# Reshaping a minibinder against a CGGC domain protein

The target was a CGGC domain protein from Bacillota.

Target sequence: MGLYSEMLDEQRIKNMFQGSKNVLVITCPGCACESLSYSDDLPCRSLDQNKDMVHSAIAVHRIRDKWNKILETMNINVNNISVAFPCEMFDTERESIWKELNDIDTIAILACSSAYVAIKGMLPEFKGKFIPMMRTVGTFVFTLIKDETGLNSKVDRKTAKIQRFLS

Starting binder: QDFSDFGFSKKEIKLLTDAIDAADKGDDDIKKFISKQSEKEKASLLGLVLMVYRARKISDDQFFKIVKFL

All structures and binding effects here were computed, and it would take experiments to confirm them.

## The binder's first loop

With the binder swaps F6S and G7K, the predicted interface was far less stable. Phe6 had rested on target Val117, and the Gly7 backbone had hydrogen-bonded to target Arg135. The mutant could not be placed reliably, perhaps because the loop needed the aromatic ring, glycine's flexibility, or both.

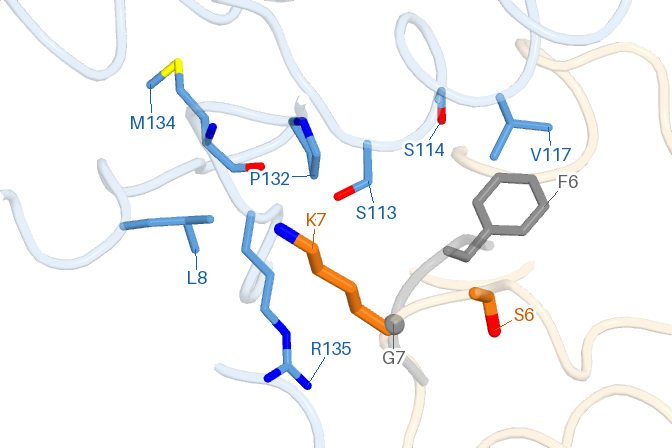
F6S and G7K, overlaid on the earlier pose near target Val117 and Arg135, with old side chains gray, new ones orange and target residues blue. These views use one predicted model apiece and draw its polar contacts as dashes; the description keeps to bonds found in a majority of the models.

## Helix 3 and its neighbours

The K40I/R56N mutant was scored as sharply lowering predicted affinity. Binder Lys40 had lain against target Leu166, while Arg56 only grazed target Glu88 and Met89. No convincing binding mode emerged, so neither swap could be singled out.

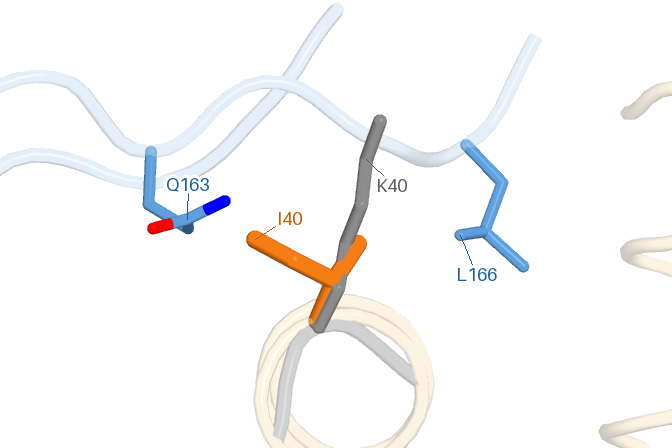
K40I, overlaid on the earlier pose beside target Gln163 and Leu166.

The K40H/K57Q mutant was expected to bind more tightly than the starting design, and became the running best. His40 kept the contact with target Leu166 and added a hydrogen bond to the backbone of target Arg164. Gln57 settled onto target Val117, which lysine had hardly reached. Either gain might have outweighed the loosening of binder Leu50 from target Leu3.

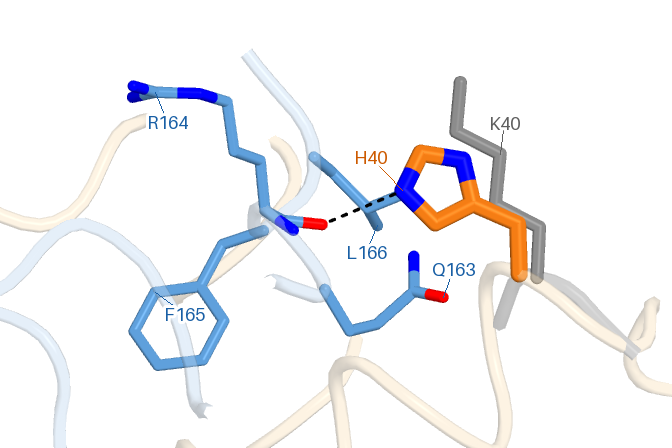
K40H beside target Gln163, Arg164, Phe165 and Leu166.

After L15V and L50V, the modelled interface was less stable than in the running best. Leu15, on binder helix 1, had packed against target Leu166, and Leu50 had brushed target Met1. Neither valine kept a steady contact, presumably for lack of reach, and binder His40 lost its bond to target Arg164.

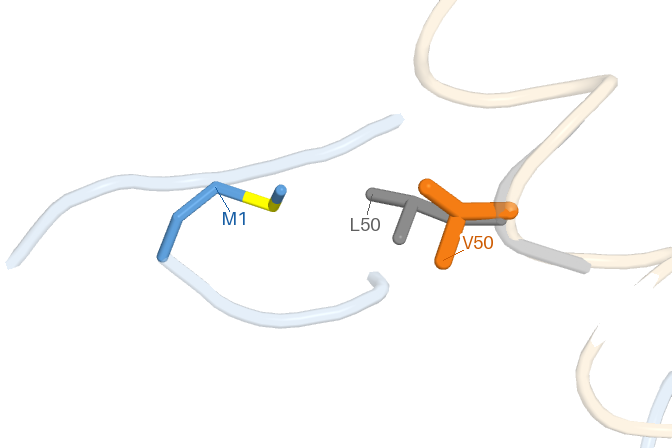
L50V near target Met1.

The L50E/R54H pair came out as affinity-lowering in the prediction. Glu50 stayed at the fringe of target Met1, while position 54 traded arginine's packing on target Cys87 for a histidine hydrogen bond to target Glu88. That bond may have been poor compensation, or glutamate may have been ill suited to a greasy neighbour.

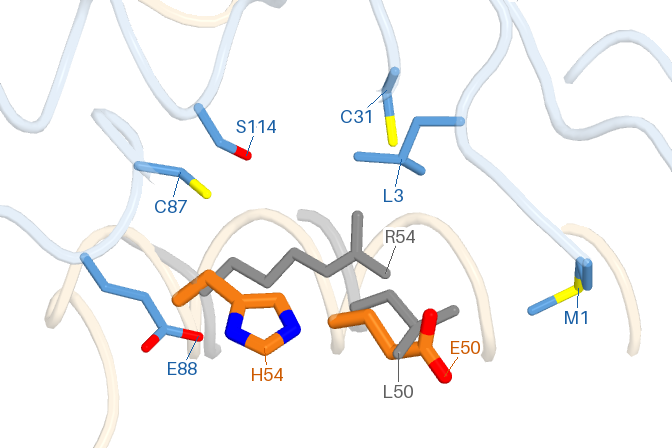
L50E and R54H with target Met1, Leu3, Cys87 and Glu88.

The H40I/L46V mutant was predicted to bind far less tightly than the running best. His40 had engaged target Arg164 and Leu166, and Leu46 had covered target Met1, but the mutant found no dependable pose. Isoleucine cannot make histidine's side-chain hydrogen bond, and both mutants carrying Ile40 fared badly, though each had a second swap.

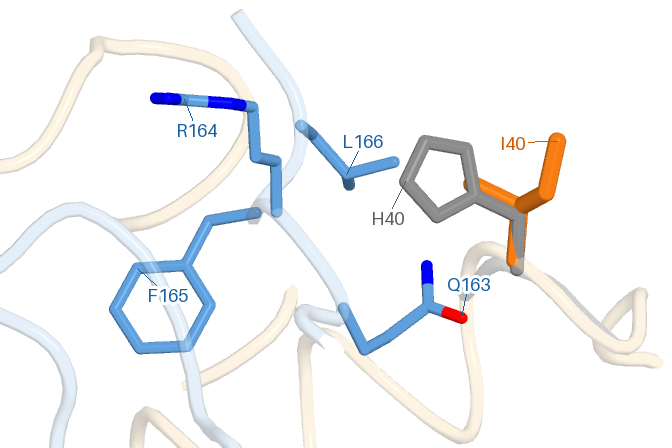
H40I, overlaid on the earlier pose near target Arg164 and Leu166.

## The end of helix 3 and the following loop

M51Y with R54Y left the computed interface far less stable. Binder Met51 had nestled among target Leu3, Thr136 and Phe165, its backbone bonded to target Ser114, and Arg54 had leaned on target Cys87. Two rigid rings may have been too bulky to replace flexible chains, although without a trustworthy pose this remained a guess.

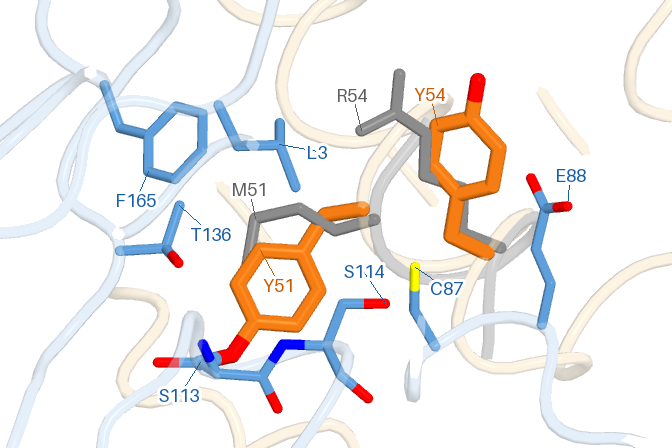
M51Y and R54Y amid target Leu3, Cys87, Thr136 and Phe165.

The L48M/A55P mutant was classed as raising predicted affinity, and both swaps were carried forward. Met48 lay on target Phe165 as leucine had. Ala55 had touched target Ser114 and Val117, whereas Pro55 touched Val117 and Ala118. Elsewhere, binder Phe6 gained a backbone hydrogen bond to target Ser113, and binder Arg56 came to rest on target Met89. Proline may have stiffened the loop in a useful shape, but its share could not be separated from methionine's.

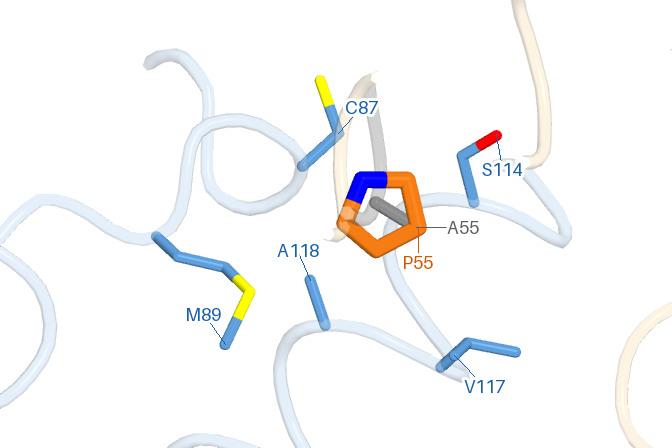
A55P beside target Ser114, Val117 and Ala118.

## Around the target's C-terminal tail

The E12W/E41L mutant was expected to bind far more weakly than the running best. Binder Glu12 had hydrogen-bonded to the backbone of target Leu166 and Ser167. Trp12 preserved the local packing and the Leu166 bond, but not the one to Ser167. Leu41 only skimmed target Leu166, where glutamate had packed, and binder Leu15 and Ser44 also lost their packing there, suggesting a looser grip on the whole tail.

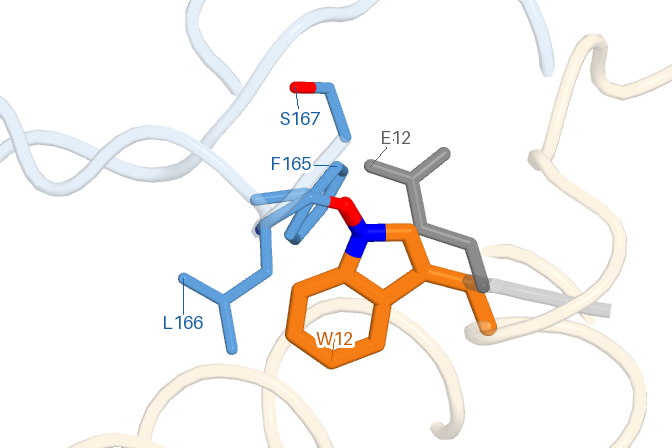
E12W against target Phe165, Leu166 and Ser167.

After H40Y and G47F, the modelled interface was far less stable. In the running best, His40 had bonded to target Gln163 as well as Arg164, and Gly47 had sat just within reach of target Leu3, Thr139 and Phe165. No reliable pose was found. Tyrosine may have missed histidine's bonding geometry, or phenylalanine may have filled space the helix needed for a close approach.

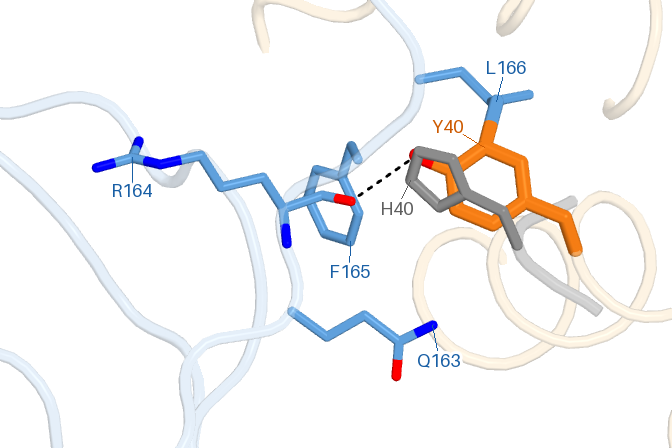
H40Y alongside target Gln163, Arg164 and Leu166.

The G7P/E12N mutant registered as lowering predicted affinity. Pro7 touched target Ser113 and Arg135 but lacked glycine's backbone bond to Arg135, and neighbouring Phe6 lost its hold on Ser113. The shorter Asn12 still bonded to target Leu166 but gave up Phe165 and Ser167. A regained bond from binder Ser44 to the Leu166 backbone apparently did not cover these losses.

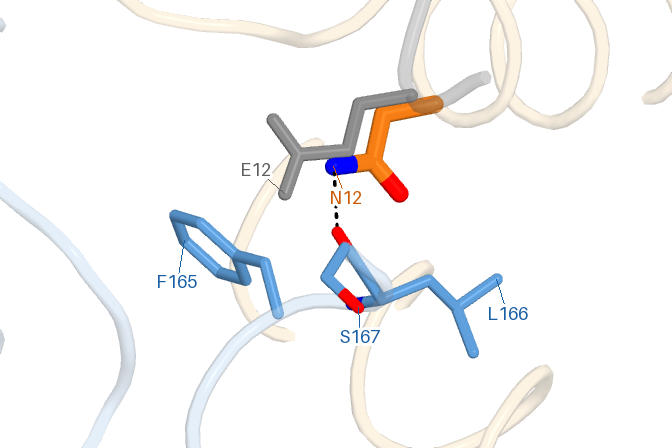
E12N next to target Phe165, Leu166 and Ser167.

With L15W and R56F, the binder was predicted to hold the target far less tightly than the running best did. Trp15 still met target Leu166, Phe56 still met target Met89, and binder Ser44 gained its bond to Leu166. However, binder Glu12 lost both its packing on target Phe165 and its bond to Leu166, possibly displaced by the large indole a helical turn away.

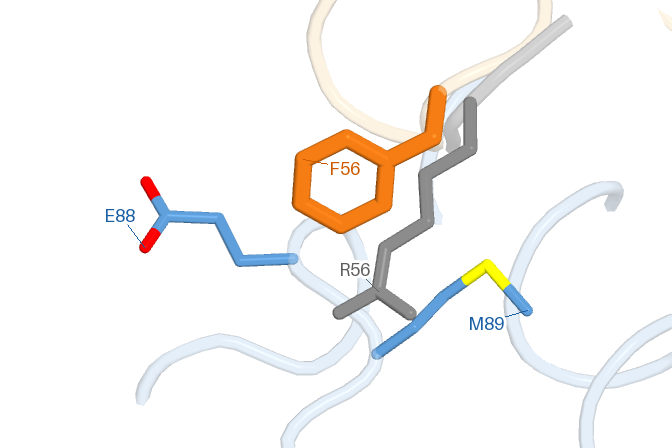
R56F beside target Glu88 and Met89.

## The binding face of helix 3

The computed interface after E41W and M51I was far less stable. Locally little changed: Trp41 stayed on target Leu166, and Ile51 kept all of methionine's partners. The losses lay elsewhere, as binder Gly7 and His40 gave up their bonds to target Arg135 and Arg164, respectively, and binder Leu15 left Leu166. Tryptophan's bulk or isoleucine's branching may have shifted how the binder sat.

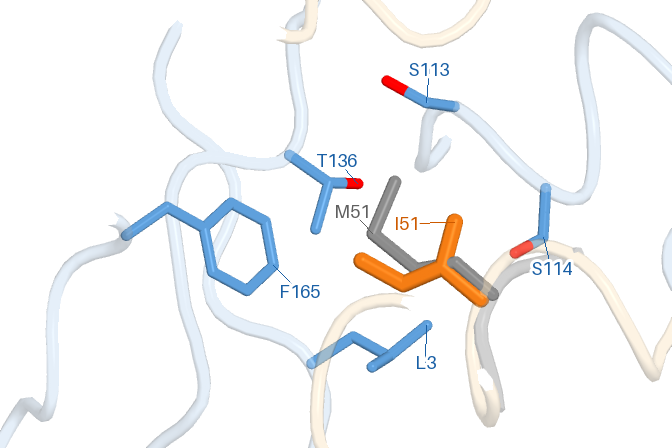
M51I among target Leu3, Ser114, Thr136 and Phe165.

The L46R/M51A mutant was rated affinity-enhancing in the prediction and became the running best. Lost packing hardly explained this: Arg46 largely withdrew from target Met1, and Ala51 let go of target Thr136 and Phe165, keeping Leu3 and the backbone bond to Ser114. Binder Ser44 did gain a bond to the backbone of target Leu166, so perhaps a smaller residue at 51 let the helix settle more comfortably.

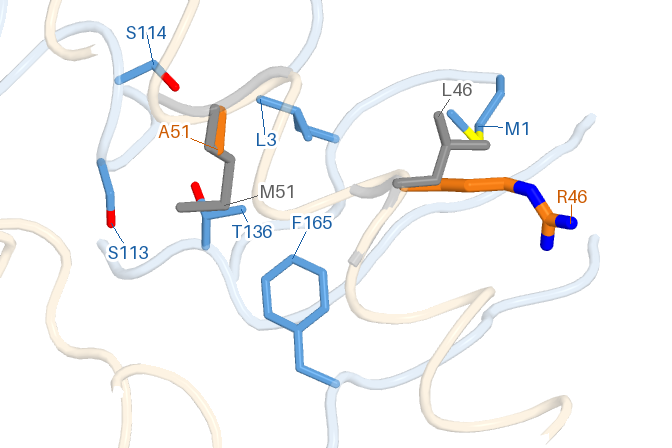
L46R and M51A with target Met1, Leu3, Ser114, Thr136 and Phe165.

The A51H/P55M mutant was expected to bind far less tightly than the running best. Ala51 had fitted against target Leu3, and Pro55 against target Ser114, Val117 and Ala118. The mutant had no credible docked arrangement, which would be consistent with crowding at 51, a floppier loop at 55, or both.

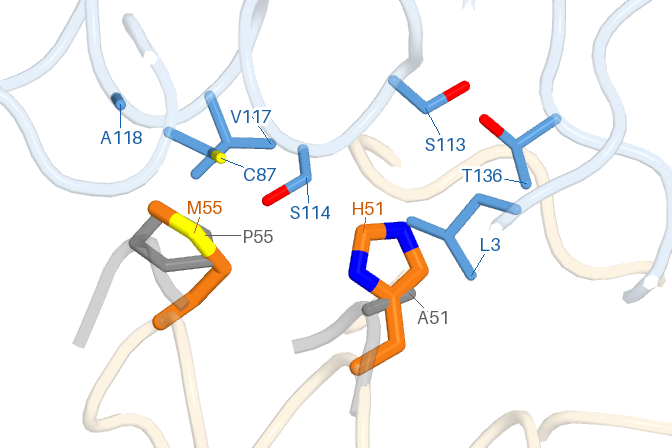
A51H and P55M near target Leu3, Ser114, Val117 and Ala118.

S44M with R56W made the predicted interface far less stable. Met44 still touched target Leu166 but lost serine's hydrogen bond to it and the contact with target Phe165. Trp56 stayed on target Met89, bonding to the backbone of Glu88 where arginine had bonded to that of Met89. Binder Leu15 also left Leu166, and His40 lost its bond to target Arg164, as though methionine had pushed the tail away.

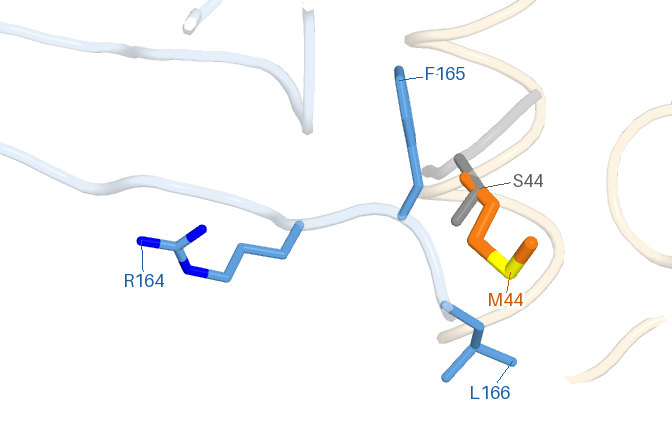
S44M beside target Arg164, Phe165 and Leu166.

The A43L/L50Y mutant was scored as roughly preserving predicted affinity, and was not carried forward. Leu43 rested on target Gln163 as alanine had, and Tyr50 packed against target Met1 and Leu3, which leucine had only brushed. This edge seemed to tolerate larger side chains without rewarding them.

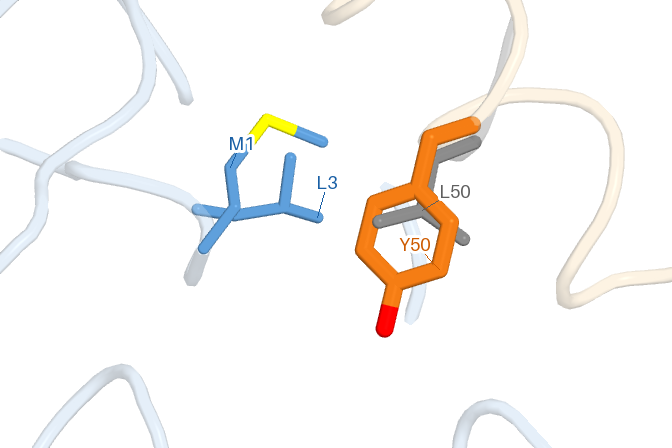
L50Y against target Met1 and Leu3.

## The interface as a whole

The overall best design carried K40H, L46R, L48M, M51A, A55P and K57Q. It was predicted to bind far better than the starting design, with a confidently modelled interface.

Final binder: QDFSDFGFSKKEIKLLTDAIDAADKGDDDIKKFISKQSEHEKASLRGMVLAVYRPRQISDDQFFKIVKFL

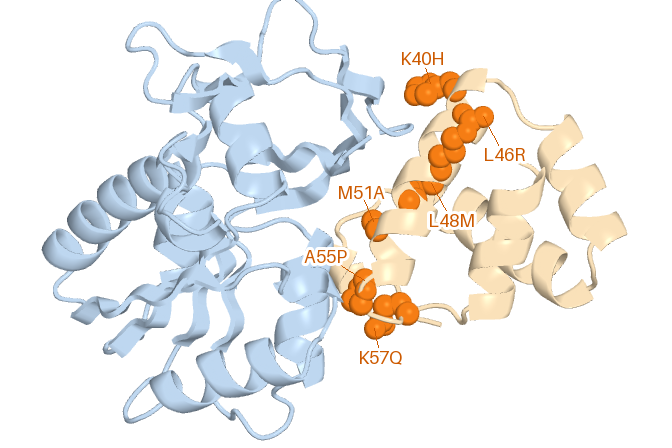
The final complex, with the target pale blue, the binder pale orange and side chains that differ from the start as orange spheres.

Because swaps came in pairs, preferences at single positions remained inferences. Above all, the predictions favored a binder that held the target's tail by both backbone and side chains. Binder Glu12, His40 and Ser44 supplied polar groups for the backbone of target Arg164, Leu166 and Ser167. Binder Phe8 and Met48 offered hydrophobic surface to target Phe165, while binder Lys11, Leu15 and Glu41 flanked Leu166.

They also favored support from two binder loops. In the first, acidic Asp5 paired with target Lys120, aromatic Phe6 covered target Val117, and Gly7 bonded to target Arg135. In the other, compact Pro55 and neutral Gln57 converged on Val117, and Arg56 held target Met89. Just before that loop, binder Arg54 lay on target Cys87 and formed a salt bridge with Glu88.

Along binder helix 3, the predictions favored small residues at 44, 47 and 51, although methionine was workable at 51. The changes to avoid were large aromatics at 12, 15, 40, 41, 47, 51 or 56, shorter side chains at 12 or 15, and extra bulk that came at the cost of hydrogen bonds to the target's tail.